The target was a helix-turn-helix domain-containing protein from Pseudomonadota, possibly one domain of a longer chain: MRPTTFECLLAHFAGTPMLPIEAVAKYLDIDKDTLISKIHRRKISFTYFRATDGQKGKKFVMVADLADHIDNCREKALEQMAKFPSFAATSEENNSKSE

The starting binder was an antibody Fv: VH: DVQLQESGPSLVKPSQTLSLTCSVTGDSIANNFWSWIRKFPGNRLEYMGYVFYEDFTYYNPSLKSRISITRDTSKNQYYLDLNSVTTEDTATYYCANGSMAYWGQGTLVTVSA VL: DIVLTQSPATLSVTPGNSVSLSCRASQSVYMVLHWYQQKSHESPRLLIKYASIRLSGIPSRFRGRGRGTRFRLSINSVETEDFGMYFCQQFASLPQTFGGGTKLEIK

Modelled complex:
């Protein structure tokens, strides 16, 4: 049995359950301001929040939400592949193995 | 391959600050988590904390705000400062990358009058 | 803090025999548990990540299993190079914590 995306991310980020948005931007290889803009325009399925740890204004993202986003991106990619007959044959084989 | 090496004093007096350097080769420290771990006499391991991106850190609450972990990306080094040490801080100190697949060789620091 | 309890504290074994090491967590760590080997005067070596995935270069005689609170590391047909300390570590909750270790020694 393989680890979930959440388990992989949690270990990757040293057990940190919520990340500064700068770390998320670096992980997704996207500019921080572009990431914030995409969040505000609802182009990304997760959001940020401001922590109560005494650092006013700092934006955080839950690792669980980042994991869900990655899983959703994978699902969308598999659905797109299924729309093309040659990809559909390959995609159906991979999809049934991951279920 | 990534290599890490600890350097610093092997003997520190009580009440002083323990300062260690981890030098990293084979990868840039700019975009990853970088950790300090210590092993006490008797083989007990304690995770001390990490540094990621310049202002983001985590410190084990057991260290009671005595700890500071910083980095210098231009030197590809990161640092441990542990203030107000006592003999209970005697341990072998390791640096390690975020996945902890790569560890330094360890450096024994003795806290003694 | 999540407490990891390793047992036994010491295992004496003749090379060629098989052993199993236990790590129990005080609360669920999912599969976010790693196994390390540490020989005298060496740094820890990561053997198994996510409870069951061997790192590249780790012999197949090392097998990890478990999820939640109960984990085991098996070594089939122990070789002389396998003697040393074994630690489990959880990454599921800060602070990360380690088990107290199991010493594998020659009988």
């Amino acid at each position: 049995m393989r680890p979930t995306t959440f388990e992989c991310l949690l270990a990757h980020f040293a057990g940190t359950p919520m990340l500064p948005i700068e770390a998320v931007a670096k992980y997704l290889d996207i500019d921080k301001d572009t990431l914030i803009s995409k969040i505000h325009r609802r182009k990304i399925s997760f959001t940020y929040f401001r922590a109560t740890d005494g650092q006013k204004g700092k934006k955080f993202v839950m690792v669980a939400d980042l994991a869900d986003h990655i899983d959703n991106c994978r699902e969308k990619a598999l659905e797109q592949m299924a729309k093309f007959p040659s990809f559909a044959a390959t995609s159906e084989e991979n999809n049934s193995k991951s279920e | 391959d990534v290599q890490l090496q600890e350097s610093g004093p092997s003997l520190v007096k009580p009440s002083q600050t323990l300062s260690l350097t981890c030098s990293v080769t084979g990868d840039s420290i700019a975009n990853n988590f970088w950790s300090w771990i210590r092993k006490f006499p008797g083989n007990r391991l304690e995770y001390m904390g990490y540094v990621f991106y310049e202002d983001f850190t985590y410190y084990n609450p057991s260290l009671k705000s005595r700890i500071s972990i910083t980095r210098d990306t231009s030197k590809n080094q990161y640092y441990l400062d542990l203030n107000s040490v006592t003999t209970e801080d005697t341990a072998t100190y390791y640096c390690a990358n975020g996945s902890m697949a790569y560890w330094g060789q360890g450096t024994l620091v003795t806290v003694s009058a | 803090d999540i407490v990891l309890t390793q047992s036994p504290a010491t295992l004496s074994v003749t090379p060629g025999n098989s052993v199993s090491l236990s790590c129990r967590a005080s609360q669920s760590v999912y599969m976010v548990l790693h196994w390390y080997q540490q020989k005298s005067h060496e740094s820890p070596r990561l053997l198994i990540k996510y409870a069951s995935i061997r790192l590249s270069g780790i012999p197949s005689r090392f097998r990890g299993r478990g999820r939640g609170t109960r984990f085991r590391l098996s070594i089939n047909s122990v070789e002389t190079e396998d003697f040393g300390m074994y630690f489990c570590q959880q990454f599921a909750s800060l602070p990360q914590t380690f088990g107290g270790g199991t010493k594998l020694e020659i009988k």

Binder residues carry the prefix H: or L: for the heavy or light chain, and target residues carry none. Numbering runs sequentially along each chain and follows no antibody scheme. All structures and binding effects here were computed rather than measured, and may be mistaken.

The site spanned two helices and the loop and strand between them. The light chain covered the target's N-terminus and the helix bearing E7 and A11, while the heavy chain reached P20 and the helix bearing E22, A23 and K26. The chains met over the loop from F13 to T16. Each variant was compared with the reference, the best design so far, which was initially the starting Fv.

## Variant 1: H:F56R

H:F56R in CDR-H2 gave a large predicted loss. The phenylalanine had rested against T16 and P20, whereas the arginine variant could not be placed reliably on the target. A flexible, charged side chain was probably a poor substitute for a ring on this largely nonpolar surface.

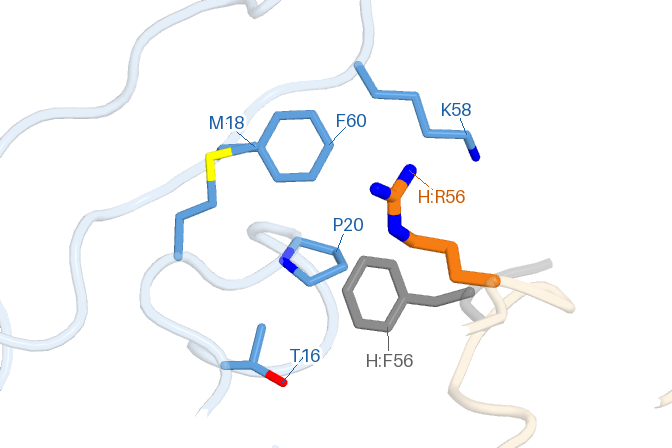
H:F56R beside T16, M18, P20, K58 and F60, with the old side chain in gray, the new one in orange and target residues in blue. Only one of the repeated predictions is pictured each time, with dashes for its possible hydrogen bonds; only those that persist from model to model count as bonds in the text.

## Variant 2: L:A92S

With L:A92S in CDR-L3, the ranking stayed about level. Alanine had only grazed L10, and serine grazed L10 and G15, its hydroxyl finding no hydrogen bond to the target. A new contact elsewhere, between H:F56 and K58, brought no evident benefit.

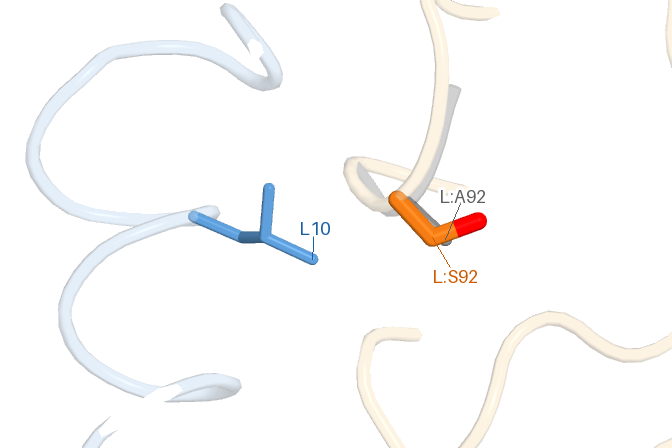
L:A92S near L10.

## Variant 3: L:M31I

L:M31I in CDR-L1 left predicted binding essentially unchanged. Methionine had touched M1 and E7, and isoleucine touched P3 and E7. Both hydrogen-bonded to E7 through their backbone, so the exchange of similarly sized nonpolar residues preserved the main features of the contact.

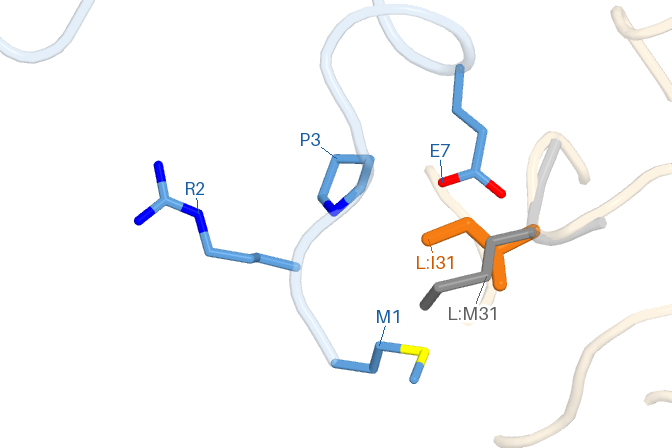
L:M31I with M1, R2, P3 and E7.

## Variant 4: L:M31W

The variant carrying L:M31W ranked lower. Methionine had fitted against M1 and E7, but with tryptophan no dependable binding arrangement emerged. Since isoleucine had been tolerated, the likely difficulty was the bulk of the rigid indole ring.

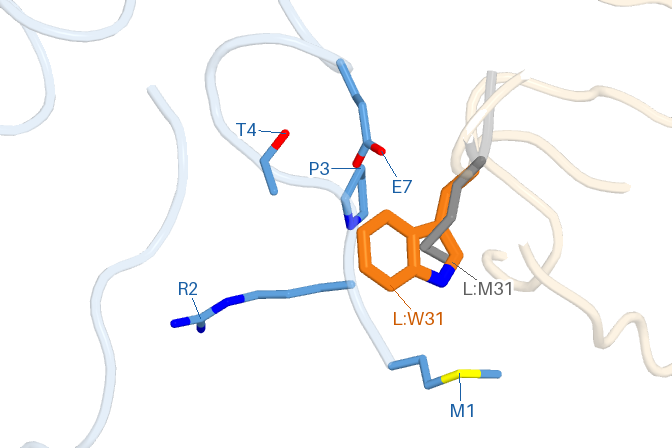
L:M31W with M1, R2, P3, T4 and E7.

## Variant 5: H:N31Q

H:N31Q in CDR-H1 produced neither a predicted gain nor a loss. Asparagine had scarcely reached K26, while the longer glutamine lay against it and formed a hydrogen bond. H:F52 also gained contact with F13, and the framework residue L:R67 with M1. A hydrogen bond to a surface lysine may merely replace one made with water.

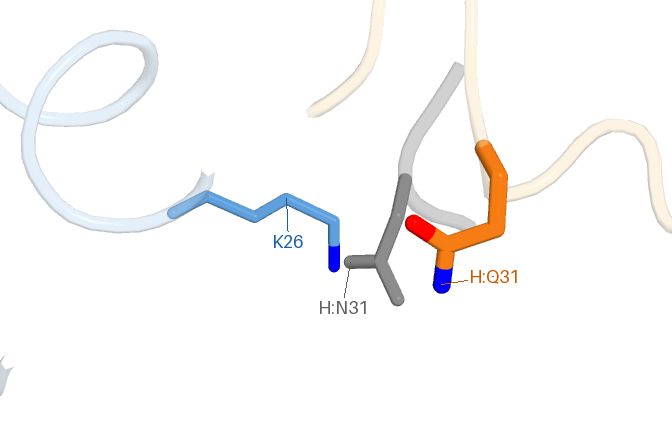
H:N31Q beside K26.

## Variant 6: L:F91D

L:F91D in CDR-L3 was expected to make a weaker binder. Phenylalanine had covered A11, and the aspartate variant had no trustworthy modelled complex. An alanine methyl group offers nothing to compensate a carboxylate for shedding its water, which may explain the loss.

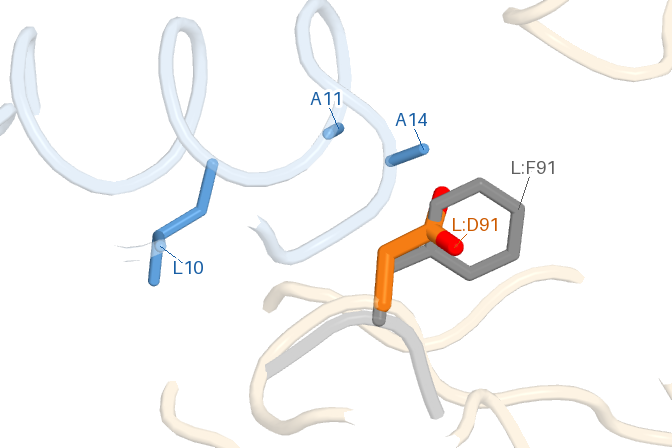
L:F91D with L10, A11 and A14.

## Variant 7: H:Y53T

H:Y53T in CDR-H2 ranked alongside the reference. Tyrosine had leaned on E22 and K26, whereas threonine made no lasting contact. Meanwhile, the backbone of H:A30 hydrogen-bonded to K26, H:F52 reached E22, and H:D55 met K58. Either the ring had contributed little or these neighbours made up for it.

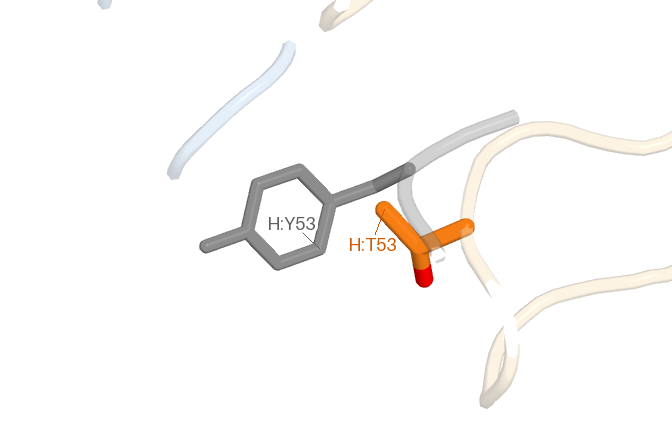
H:Y53T, with the old binder laid onto the new pose and no target residue close enough to be drawn.

## Variant 8: L:L94D

A large predicted loss followed L:L94D in CDR-L3. Leucine had lain over G15 and T16 in the target loop, and with aspartate the binder's placement became uncertain. Glycine exposes the backbone, and a carboxylate pressed near its carbonyl oxygens would probably be unfavorable.

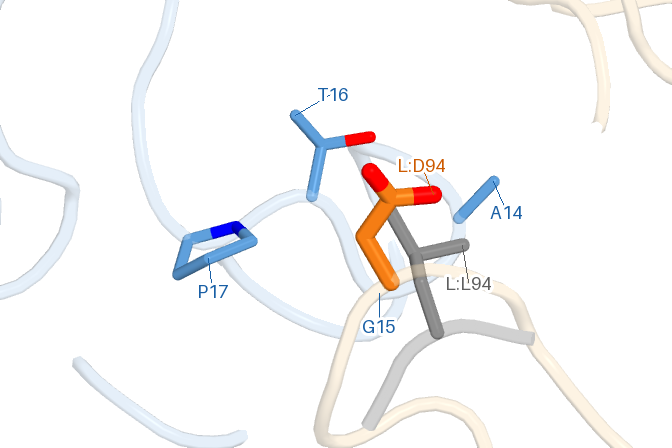
L:L94D with A14, G15, T16 and P17.

## Variant 9: H:N31D

H:N31D made no appreciable difference to the ranking. Aspartate turned asparagine's marginal contact with K26 into a salt bridge. In addition, H:F52 touched F13, and H:Y53 hydrogen-bonded to the backbone of E22 and A23. As with glutamine, a better-looking interaction with K26 brought no predicted gain.

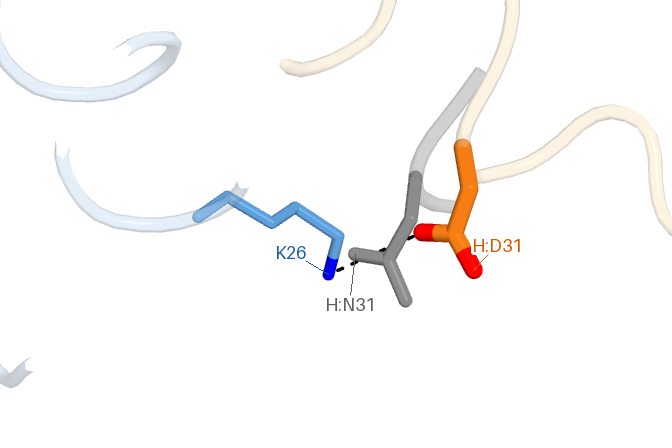
H:N31D beside K26.

## Variant 10: L:A92V

Predicted binding held steady with L:A92V. Alanine had skimmed L10, and the larger valine still only skimmed L10 and G15, although the adjacent L:F91 gained contact with A14. The position seemed too peripheral for small substitutions to matter.

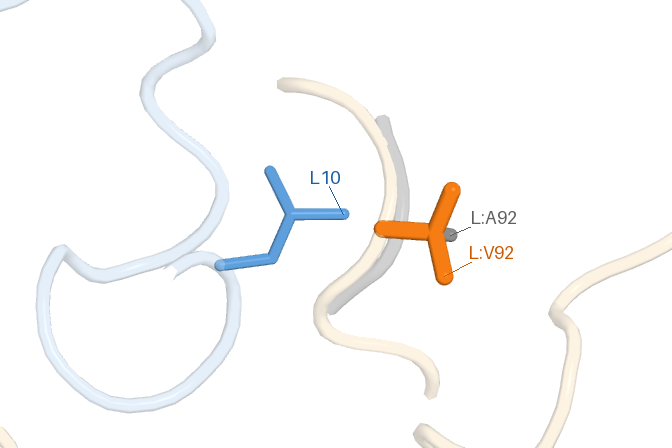
L:A92V near L10.

## Variant 11: H:Y53W

The H:Y53W variant was expected to bind about as well as the reference. Tryptophan kept tyrosine's contacts with E22 and K26 and added A23, while L:F91 again reached A14. Together with the threonine result, this suggested that side-chain size mattered little here.

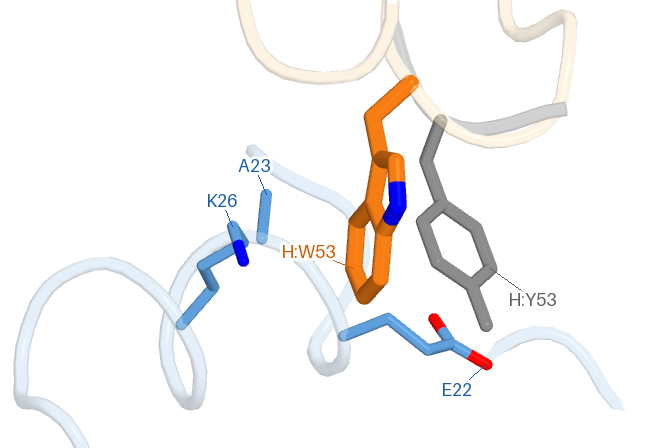
H:Y53W with E22, A23 and K26.

## Variant 12: L:V32R

L:V32R in CDR-L1 scarcely moved the ranking. Valine had touched E7 and A11, whereas arginine touched F6 and E7 and formed a salt bridge with the latter. However, L:Y30 and L:M31 lost their hold on E7, including the backbone hydrogen bond. Across the interface, H:D27 formed a salt bridge with K26, H:N31 met E22, and H:N32 met K26. The gains and losses apparently cancelled.

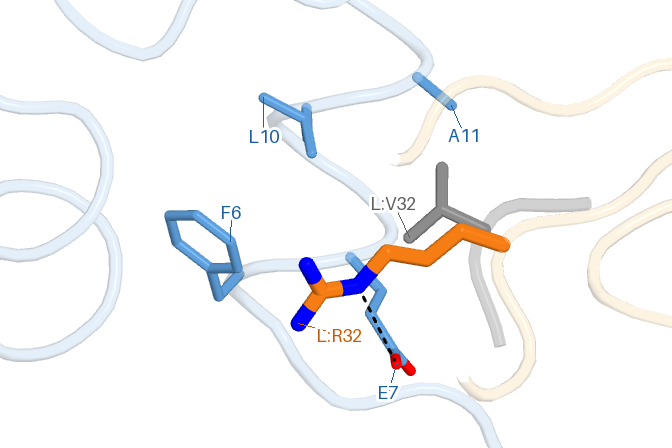
L:V32R with F6, E7, L10 and A11.

## Variant 13: H:Y53D

H:Y53D gave a predicted gain and became the new reference. Tyrosine's contacts with E22 and K26 gave way to a salt bridge with K58, on a separate target loop. New contacts also joined H:N32 to K26, H:F33 to L19, and H:Y50 to T16. Because removing the ring with threonine had been neutral, the benefit probably came from the charge and the accompanying adjustment in fit.

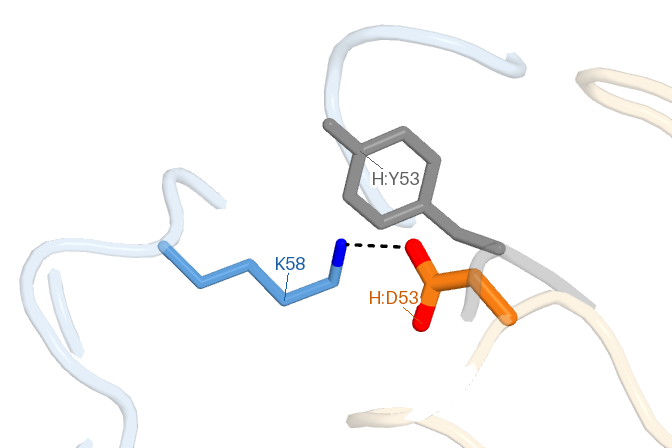
H:Y53D beside K58, with the old binder laid onto the new pose.

## Variant 14: L:Y30E

Adding L:Y30E in CDR-L1 was expected to make a stronger binder, and the mutation joined H:Y53D in the reference. Both tyrosine and glutamate lay against E7, but glutamate brought two negative charges close together. That would ordinarily be unfavorable, so the contacts did not explain the improvement.

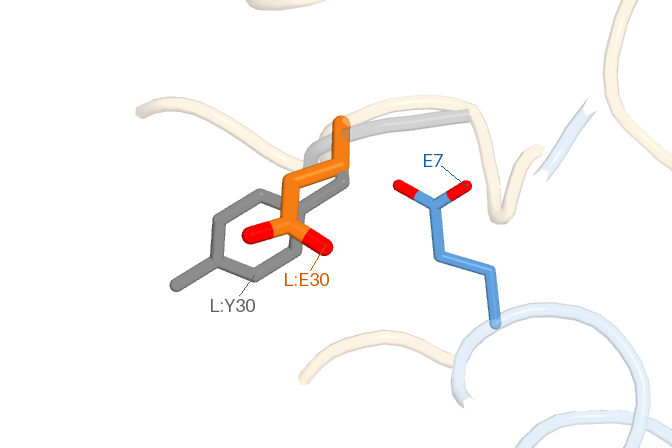
L:Y30E beside E7.

## Variant 15: H:F56Q

H:F56Q ranked below the reference. By this stage, phenylalanine sat among T16, M18, P20 and F60. Glutamine retained P20 and F60 and touched K58, but lost T16 and M18. As with arginine, a polar side chain appeared unable to replace the ring in this hydrophobic patch.

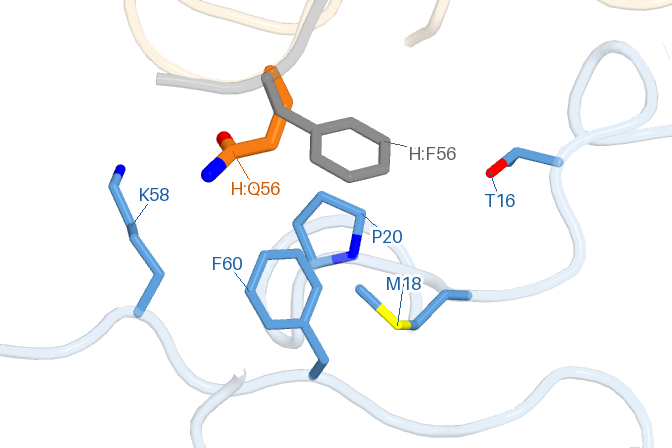
H:F56Q with T16, M18, P20, K58 and F60.

## Variant 16: L:F91M

L:F91M ranked higher and was carried forward with the two earlier mutations. Methionine touched A11 and A14, just as phenylalanine did in the reference, so no new partner accounted for the result. Its flexible chain may have fitted the alanines more closely while keeping the nonpolar character that aspartate lacked.

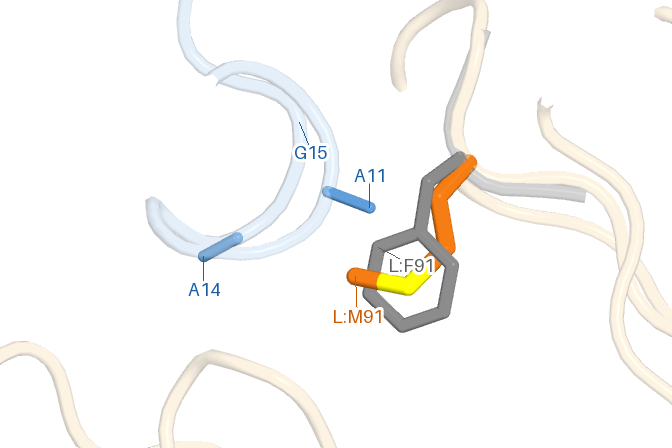
L:F91M with A11, A14 and G15.

## Variant 17: H:N32K

No clear predicted change came from H:N32K in CDR-H1. Asparagine and lysine both rested against K26. Their contact carried no evident penalty for the added positive charge, perhaps because two flexible lysines can point their amino groups apart.

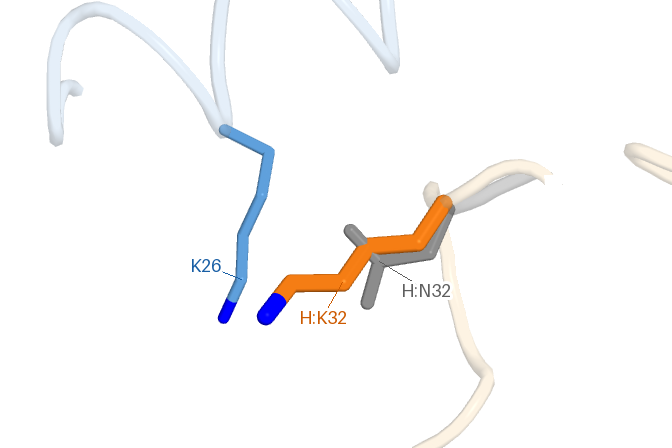
H:N32K beside K26.

## Variant 18: H:N31G

H:N31G was on a par with the reference. Asparagine now contacted E22 and K26, whereas glycine only brushed A23 and K26. With glutamine, aspartate and glycine all neutral, this side chain appeared to contribute little.

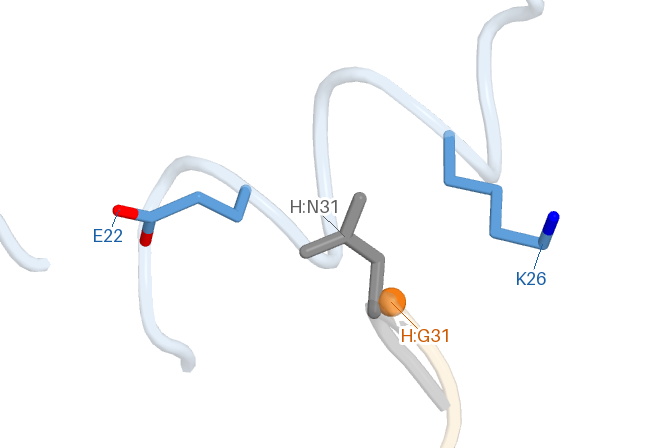
H:N31G with E22 and K26.

## The final design

The best design combined H:Y53D, L:Y30E and L:F91M. It ranked far above the starting Fv, and its interface was predicted with confidence.

Its sequence was: VH: DVQLQESGPSLVKPSQTLSLTCSVTGDSIANNFWSWIRKFPGNRLEYMGYVFDEDFTYYNPSLKSRISITRDTSKNQYYLDLNSVTTEDTATYYCANGSMAYWGQGTLVTVSA VL: DIVLTQSPATLSVTPGNSVSLSCRASQSVEMVLHWYQQKSHESPRLLIKYASIRLSGIPSRFRGRGRGTRFRLSINSVETEDFGMYFCQQMASLPQTFGGGTKLEIK

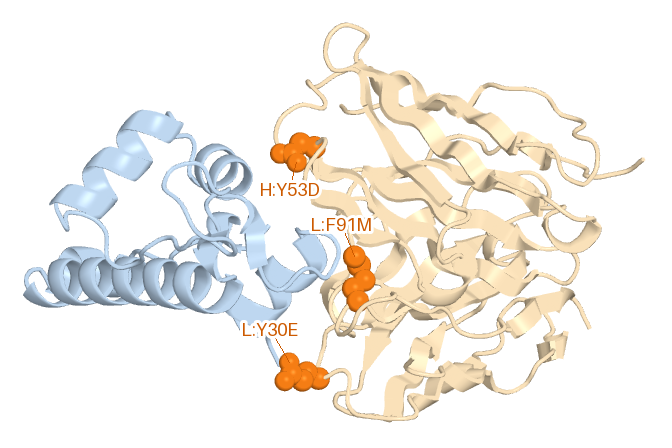
The whole final complex, with the target in pale blue, the binder in pale orange and the side chains that differ from the start as orange spheres.

## What the predictions favored

The predictions favored nonpolar side chains at three positions: phenylalanine at H:56 against T16, M18, P20 and F60; methionine at L:91 over A11 and A14; and leucine at L:94 against G15. At L:31, beside the target's N-terminus, a medium-sized nonpolar residue was suitable.

Around these, H:F33, H:F52, H:Y50 and L:Y50 supplied aromatic contacts. H:Y50 hydrogen-bonded to T16, while L:Y50 and L:Q96 bonded to the backbone of C8 and A14, respectively. None of these residues was mutated, so their importance was inferred from the model alone.

Acidic residues were favored at H:53, where aspartate paired with K58 despite lying near E22, and at L:30, for reasons that remained unclear. Extra interactions with K26 through H:31 brought no predicted gain, and the substitutions at H:32, L:32 and L:92 were also neutral. The changes to avoid, according to the predictions, were a polar or charged residue at H:56, aspartate at L:91 or L:94, and a ring as bulky as tryptophan's at L:31.